Reshaping a minibinder for a nematode sperm protein

The target is major sperm protein from Panagrellus redivivus: MTSPRGSLRRSFITSTEFSVERRSLVSSYGEAATRAILVERFETKFPTPKNARTSAPPSMTRESFMPLTFPLTGMIEIVPKSSLVFNAPYDDKQLGRLKIMNTSGRAIGFAIKATNTKRLTITPDHGILQPKDSITIAVGCEAFRVGKDVRPDLLIVEWVSVPDGPSPTFRRLWLRQGDGRRKNITVLYNH

The starting design is a minibinder of 65 residues: SEKEKEILIEIVVELMWRGYNMGIRFPFLKEEPQAETYEEFEKFIRRKVKENPNFLDLFIRYLFQ

Here is the predicted structure of the unmutated complex.
Amino acid sequence: MTSPRGSLRRSFITSTEFSVERRSLVSSYGEAATRAILVERFETKFPTPKNARTSAPPSMTRESFMPLTFPLTGMIEIVPKSSLVFNAPYDDKQLGRLKIMNTSGRAIGFAIKATNTKRLTITPDHGILQPKDSITIAVGCEAFRVGKDVRPDLLIVEWVSVPDGPSPTFRRLWLRQGDGRRKNITVLYNH
Amino acid sequence: SEKEKEILIEIVVELMWRGYNMGIRFPFLKEEPQAETYEEFEKFIRRKVKENPNFLDLFIRYLFQ
Repeated sequence: MTSPRGSLRRSFITSTEFSVERRSLVSSYGEAATRAILVERFETKFPTPKNARTSAPPSMTRESFMPLTFPLTGMIEIVPKSSLVFNAPYDDKQLGRLKIMNTSGRAIGFAIKATNTKRLTITPDHGILQPKDSITIAVGCEAFRVGKDVRPDLLIVEWVSVPDGPSPTFRRLWLRQGDGRRKNITVLYNH
Repeated sequence: SEKEKEILIEIVVELMWRGYNMGIRFPFLKEEPQAETYEEFEKFIRRKVKENPNFLDLFIRYLFQ
């Protein structure tokens, strides 16, 4: 039997010995040891393919800790294709509509931003579209004082495939992790 | 103690960011961060720590379940 002393001493890091109410982890162990303890525990609880050397049971992994895999991002259609137009007068709130259609066989996550967040509101501004589904986005234009020239604004539509696995809620991080796509819709203000 | 709390916050933010990137959902965290960068995520978590004095303890307890 190998000496269990070294390994068993690490067992004192159980939840019963980490009472935050009684003492701080940092004051008890110092920064370096606290980091090492928490990192080691994190990696044990959430193994990845690179460090999944333990014989952890497959069924214990219900918390979506598998590395994300993104399918190819499918196509969408947007109506209007290029410009959303508002008309004078601008003394009261107006509503425009932007329809996003997932024309592919794979779920996508989408997000929409405006270059003028004081004037334009977007509802909803993110979500998930199942294959072949569509959503109508309400674009609110707040009342504003019209100067001589009113510059166009942009609606920035971004989308990406939903990663494999149980991930029911959109995350903007997916746009960077996956094959994020972008299309701009111009917002024009007629006199 | 405030220095010690700050060190713990930094460690927790780093680990939660790593989990967020891996697709992990923390059951004690009801609001979705919707962060695209580390800085946005850190601001979000620090706000949660301010809103709930027990936030760090919730993460640590979850980690050791």

The binder's first and third helices rest on a largely helical surface of the target, where hydrophobic Leu38, Phe42 and Phe46 lie among charged Arg35, Arg41 and Lys45. The end of the first helix and the loop after it meet a second target stretch, from Ser167 to Gln177. Every structure and binding outcome here comes from computation, with no experiment behind it. Each step mutates the running best and is compared with it.

Q: What happens with tyrosine in place of Asn21? Near the end of the binder's first helix, this asparagine touches target Leu173 and hydrogen bonds through its backbone to Gln177.

A: Predicted binding is stronger, and Tyr21 is carried forward. It keeps both interactions and also packs against target Glu63 and Gln177, although binder Met22 loses touch with target Phe46 and Thr48. The larger ring probably covers surface that asparagine cannot reach.

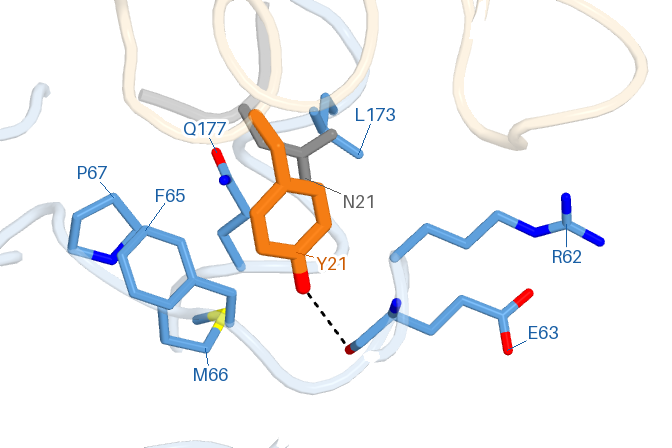
Tyrosine (orange) in place of Asn21 (gray), with target residues in blue, including Glu63, Leu173 and Gln177. In every panel, a dashed line is a polar contact in that particular model; some don't hold up in repeat predictions, and the text doesn't count them.

Q: What about glutamate in place of Arg25, together with lysine in place of Tyr38? In the binder's loop, Arg25 touches target Pro168 and Thr169 and lies near the similarly charged Arg171. Tyr38, in the second helix, rests against target Arg62.

A: Predicted affinity increases, and both mutations join the running best. Glu25 touches Pro168, while Lys38 has no lasting contact with the target. Removing a positive charge beside Arg171 plausibly relieves repulsion, but the two mutations arrive together, so neither can claim the gain.

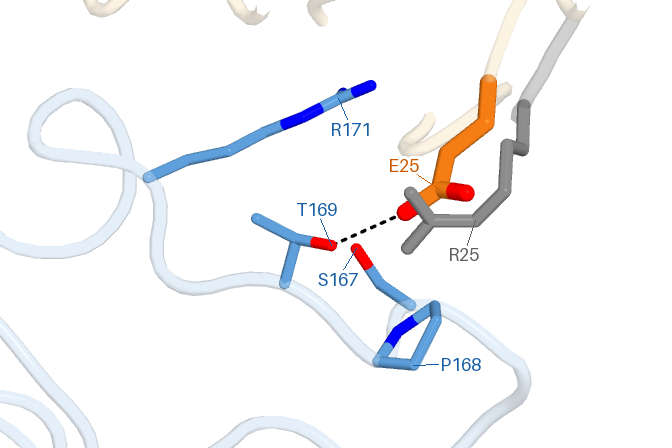
Glutamate in place of Arg25, shown with target Ser167, Pro168, Thr169 and Arg171.

Q: How does tyrosine fare in place of the new Glu25, which packs only against target Pro168?

A: The design is predicted to bind more tightly, and Tyr25 is kept. It lies against target Ser167, Pro168 and Arg171 and hydrogen bonds to the backbone of Thr169. Binder Met22 also picks up target Met66. Aromatic rings sit well against proline and arginine, and tyrosine adds a hydroxyl, which likely explains the fit to this loop.

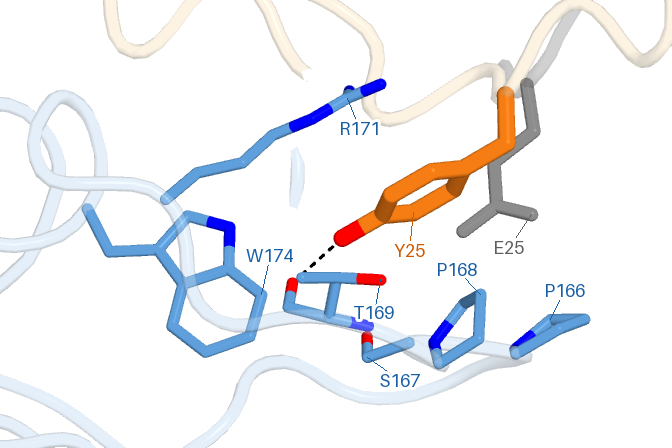
Tyrosine in place of Glu25, shown with target Ser167, Pro168, Thr169 and Arg171.

Q: Suppose the binder has phenylalanine in place of Tyr62 and asparagine in place of Gln65? Tyr62, in the third helix, packs against target Lys45 and Phe46 and forms a backbone hydrogen bond to Lys45. Gln65, at the chain's end, forms one to target Arg41.

A: Predicted binding is about the same, so the running best stands. Phe62 repeats the tyrosine's contacts, suggesting that the hydroxyl adds little. Asn65 moves its backbone hydrogen bond to Lys45.

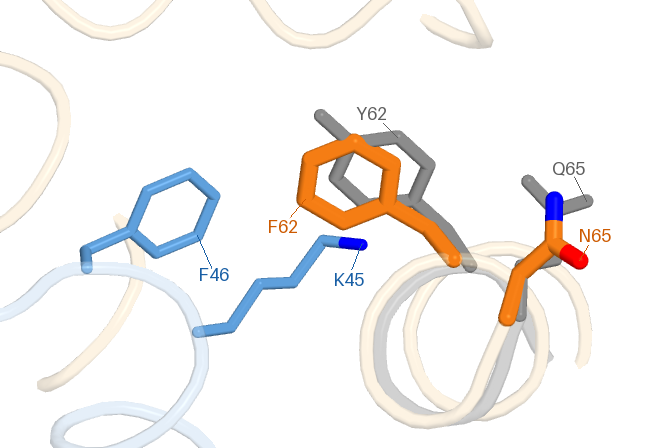
Phenylalanine in place of Tyr62 and asparagine in place of Gln65, shown with target Lys45 and Phe46.

Q: What if asparagine returns in place of Tyr21, whose ring lies against target Glu63, Leu173 and Gln177?

A: The design ranks lower, and tyrosine stays. Asn21 retains the Leu173 contact and the backbone bond to Gln177 but gives up the other packing. This mirrors the first step and suggests that the ring still matters alongside the later mutations.

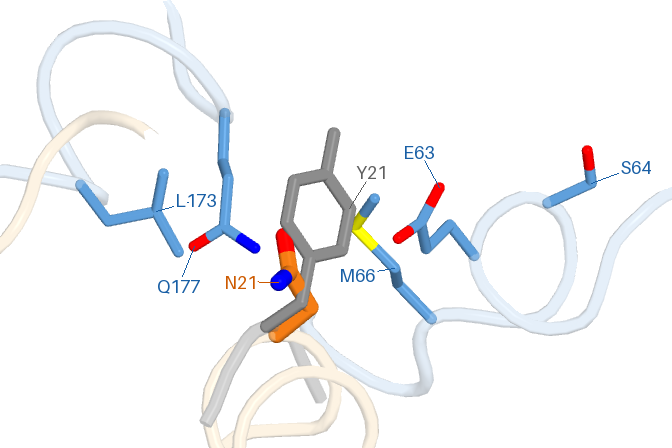
Asparagine in place of Tyr21, shown with target Glu63, Leu173 and Gln177.

Q: What does valine do in place of Phe64? This ring, at the end of the binder's third helix, sits against target Phe18, Leu38 and Arg41.

A: Predicted affinity hardly moves, and the mutation is not adopted. Val64 loses that packing but forms a backbone hydrogen bond to Arg41, as binder Gln65 loses its own. Binder Leu63 now packs against Arg41, which may compensate a little, but the contacts do not fully explain the tolerance.

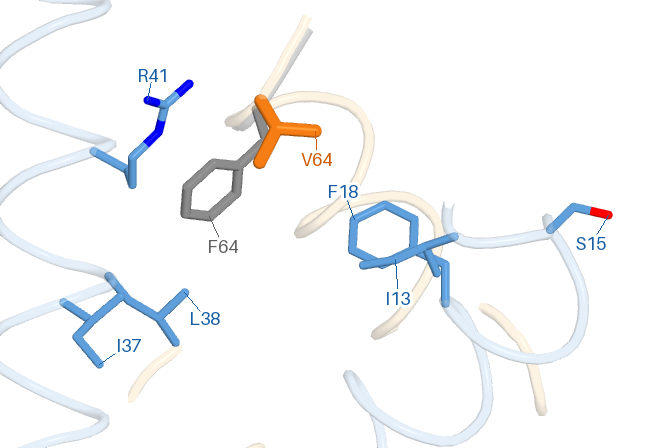
Valine in place of Phe64, shown with target Phe18, Leu38 and Arg41.

Q: How about lysine in place of Glu4 and aspartate in place of Glu32? Early in the binder's first helix, Glu4 touches target Val26 and Ser27. In the loop, Glu32 packs against target Arg171 and forms a salt bridge with it.

A: The design ranks about level with the running best, which is retained. Lys4 still touches Val26, and the shorter Asp32 keeps the salt bridge without the packing. Binder Trp17 also gains a hydrogen bond to target Glu63. Charge may matter more than length at position 32, though the paired mutations could mask each other.

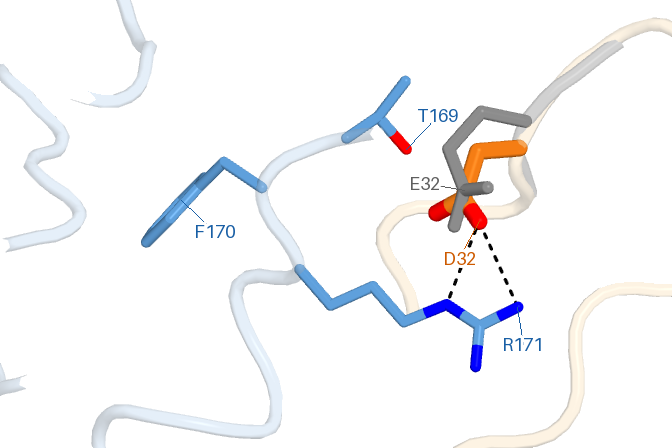
Aspartate in place of Glu32, shown with target Thr169, Phe170 and Arg171.

Q: And leucine alone in place of Glu4, the binder's contact with target Val26 and Ser27?

A: Predicted binding is essentially unchanged, so glutamate remains. Leu4 touches the same residues. With acidic, basic and hydrophobic side chains all giving similar results, this edge of the interface seems to have little preference.

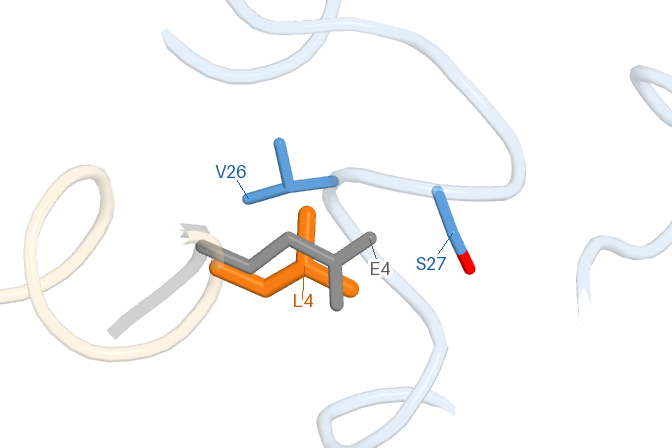
Leucine in place of Glu4, shown with target Val26 and Ser27.

Q: What follows from glutamine in place of Tyr25? The tyrosine covers target Ser167, Pro168 and Arg171 and hydrogen bonds to the Thr169 backbone.

A: Predicted affinity decreases, and Tyr25 is retained. Gln25 only grazes Pro168, Thr169 and Arg171, and the hydrogen bond is gone. A flexible polar side chain apparently cannot stand in for the broad ring.

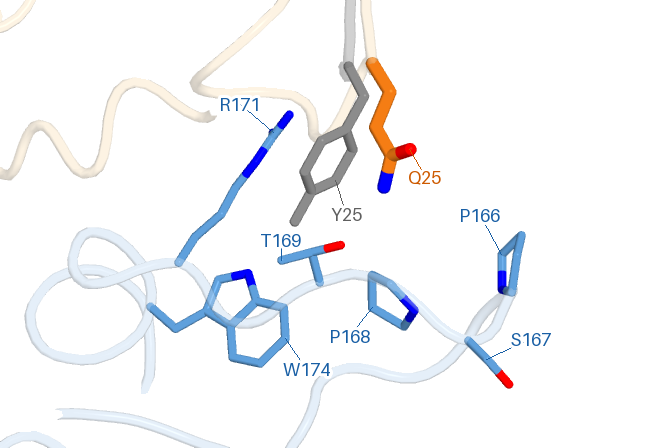
Glutamine in place of Tyr25, shown with target Ser167, Pro168, Thr169 and Arg171.

Q: What about glutamate in place of Tyr25 with phenylalanine in place of Tyr62? One tyrosine lies along the target loop around Pro168, the other against target Lys45 and Phe46.

A: This design is predicted to bind more weakly and is set aside. Glu25 makes only glancing contact with the loop, while Phe62 preserves its predecessor's interactions. Position 25 is the likely cause, since glutamate also trails tyrosine in the third step, where nothing else differs.

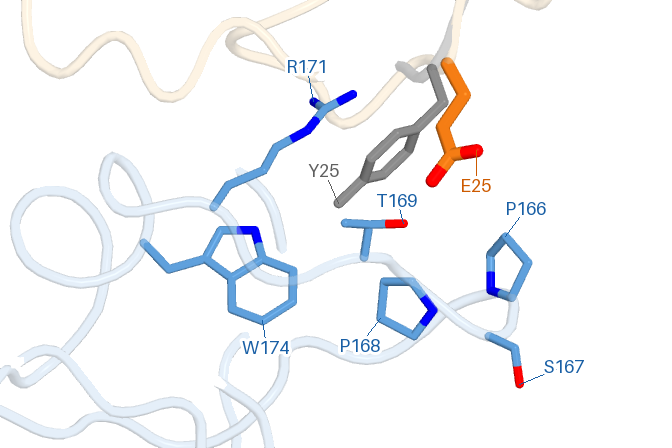
Glutamate in place of Tyr25, shown with target Ser167, Pro168, Thr169 and Arg171.

Q: What happens with glutamate in place of Ile11 and glycine in place of Asp57? Ile11, in the binder's first helix, packs against target Thr34, Arg35 and Leu38. Asp57, in the third, touches target Arg22.

A: Predicted binding is much weaker, and both are dropped. Glu11 forms a salt bridge with Arg35 and touches Val39 but leaves Thr34 and Leu38. Gly57 has no stable contact, and binder Glu4 and Ile7 both lose target Val26. A charge may be a poor trade for hydrophobic packing here, and glycine may loosen its helix, but this step cannot separate the two.

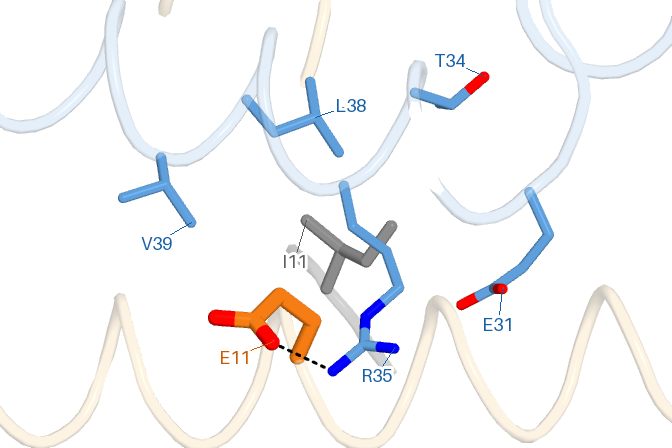
Glutamate in place of Ile11, shown with target Thr34, Arg35, Leu38 and Val39.

Q: How does the binder fare with leucine in place of Glu32 and arginine in place of Gln65? The glutamate pairs with target Arg171, and the glutamine's backbone bonds to target Arg41.

A: The design ranks far lower, leaving the running best intact. Leu32 touches target Thr169 and Arg171 but cannot form a salt bridge, while Arg65 keeps the backbone bond. The missing acid is a plausible cause, given that aspartate is tolerated. Yet Arg65 also brings positive charge near target Arg41 and could share responsibility.

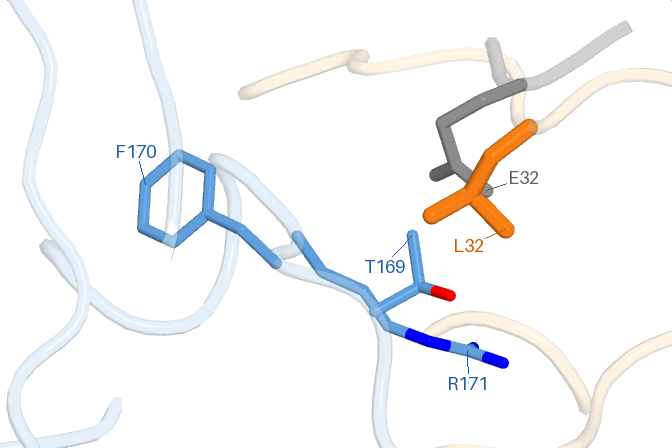
Leucine in place of Glu32, shown with target Thr169, Phe170 and Arg171.

Q: What comes of tryptophan in place of Tyr20? This first-helix residue packs against target Arg171 and Leu173, with a backbone hydrogen bond to Arg171.

A: Predicted affinity decreases sharply, so Tyr20 stays. Trp20 holds on to Arg171 but loses Leu173. Binder Tyr25 also loses target Ser167, Pro168 and its bond to Thr169. The bulkier ring seems to disturb how the neighboring loop meets the target.

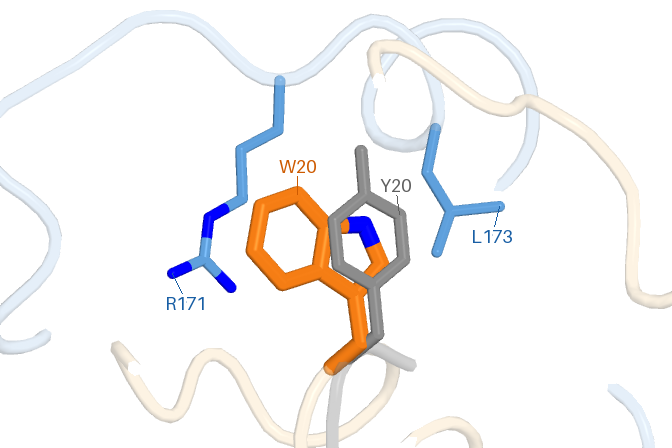
Tryptophan in place of Tyr20, shown with target Arg171 and Leu173.

Q: What about tryptophan in place of Tyr62, which rests on target Lys45 and Phe46?

A: There is no clear change in predicted binding, and tyrosine remains. Trp62 keeps the same packing and the backbone bond to Lys45. This position appears to have room for any of the three aromatic side chains tried.

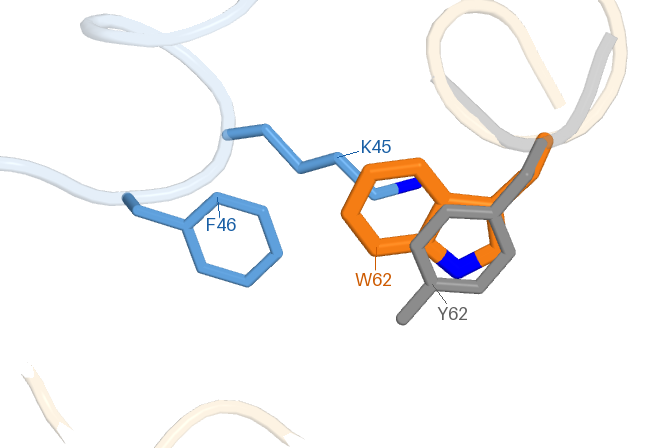
Tryptophan in place of Tyr62, shown with target Lys45 and Phe46.

Q: What if aspartate goes in place of Gln34 and tyrosine in place of Phe59? From the binder's loop, Gln34 hydrogen bonds to the backbone of target Phe170 and Arg172. Phe59, in the third helix, has no consistent target contact.

A: The design is predicted to bind far more weakly, and neither mutation is kept. Asp34 loses hold of the target, Tyr59 just brushes target Phe42, and binder Tyr25 slips off target Ser167 and Pro168. Aspartate is shorter than glutamine and lacks its hydrogen bond donor, which could explain the loss. Tyr59 might also upset the binder's own packing.

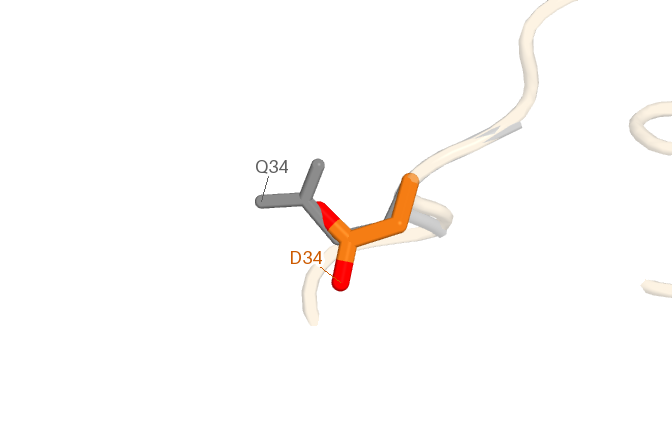
Aspartate in place of Gln34, with the old binder overlaid on the new pose and no target residue near enough to draw.

Q: What does valine do in place of Gly23? Just past the binder's first helix, this glycine lightly touches target Leu68, Pro166 and Arg171.

A: Predicted binding is far weaker, so glycine stays. The binder shifts on the target, and Val23 finds no lasting contact. Binder Tyr21 loses target Glu63, and Met22 loses target Met66. Glycine can adopt backbone angles that branched valine cannot, so it probably permits the turn that positions its neighbors.

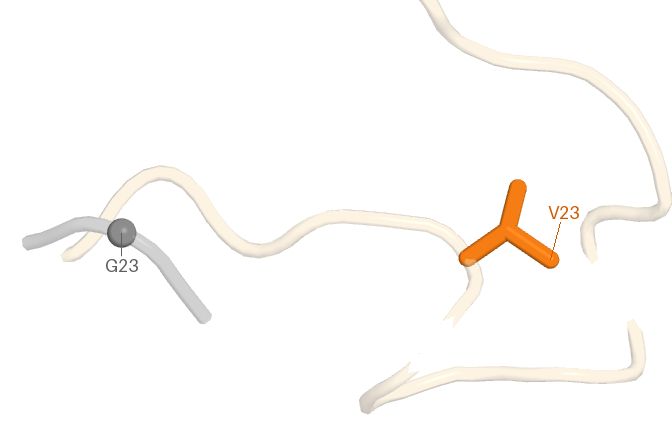
Valine in place of Gly23, with the old binder overlaid on the new pose and no target residue within drawing range.

Q: How does tyrosine fare in place of Leu63? This third-helix leucine packs against target Phe42 and forms a backbone hydrogen bond to Arg41.

A: The design ranks lower, and leucine is retained. Tyr63 touches target Phe42, Lys45 and Phe46, but its backbone bond to Arg41 disappears, as does that of binder Gln65. The larger ring may nudge the helix end out of position.

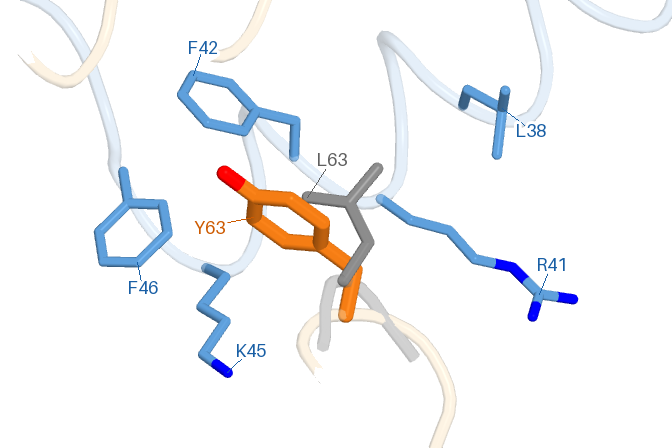
Tyrosine in place of Leu63, shown with target Arg41, Phe42, Lys45 and Phe46.

The overall best is the design from the third step, with tyrosine in place of Asn21, tyrosine in place of Arg25 and lysine in place of Tyr38. Its modelled interface is confident, and it is predicted to bind far more tightly than the start.

The final sequence: SEKEKEILIEIVVELMWRGYYMGIYFPFLKEEPQAETKEEFEKFIRRKVKENPNFLDLFIRYLFQ

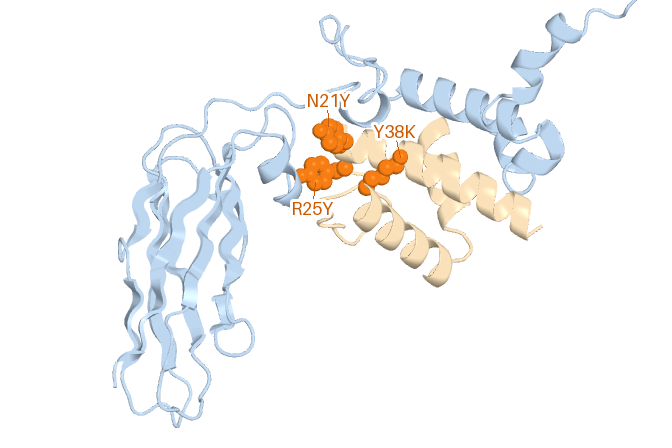
The whole final complex, with the target pale blue, the binder pale orange and the side chains that differ from the start as orange spheres.

The predictions favor tyrosine at binder position 21, against target Glu63, Leu173 and Gln177, and at 25, along the target's Pro168 loop. They also favor tyrosine over tryptophan at 20, glycine at 23 and leucine over tyrosine at 63. Less certainly, because the evidence comes from paired mutations, they favor a hydrophobic residue at 11 against target Leu38, an acid at 32 for target Arg171 and glutamine at 34 to reach the target backbone.

Binder position 62 accepts various aromatic rings, 64 tolerates valine and 4 appears permissive. For stronger predicted binding, avoid swapping the rings at 21 and 25 for smaller polar side chains, adding bulk at 20, 23 or 63, or stripping the binder loop of its polar links to the target's Phe170 to Arg172 stretch.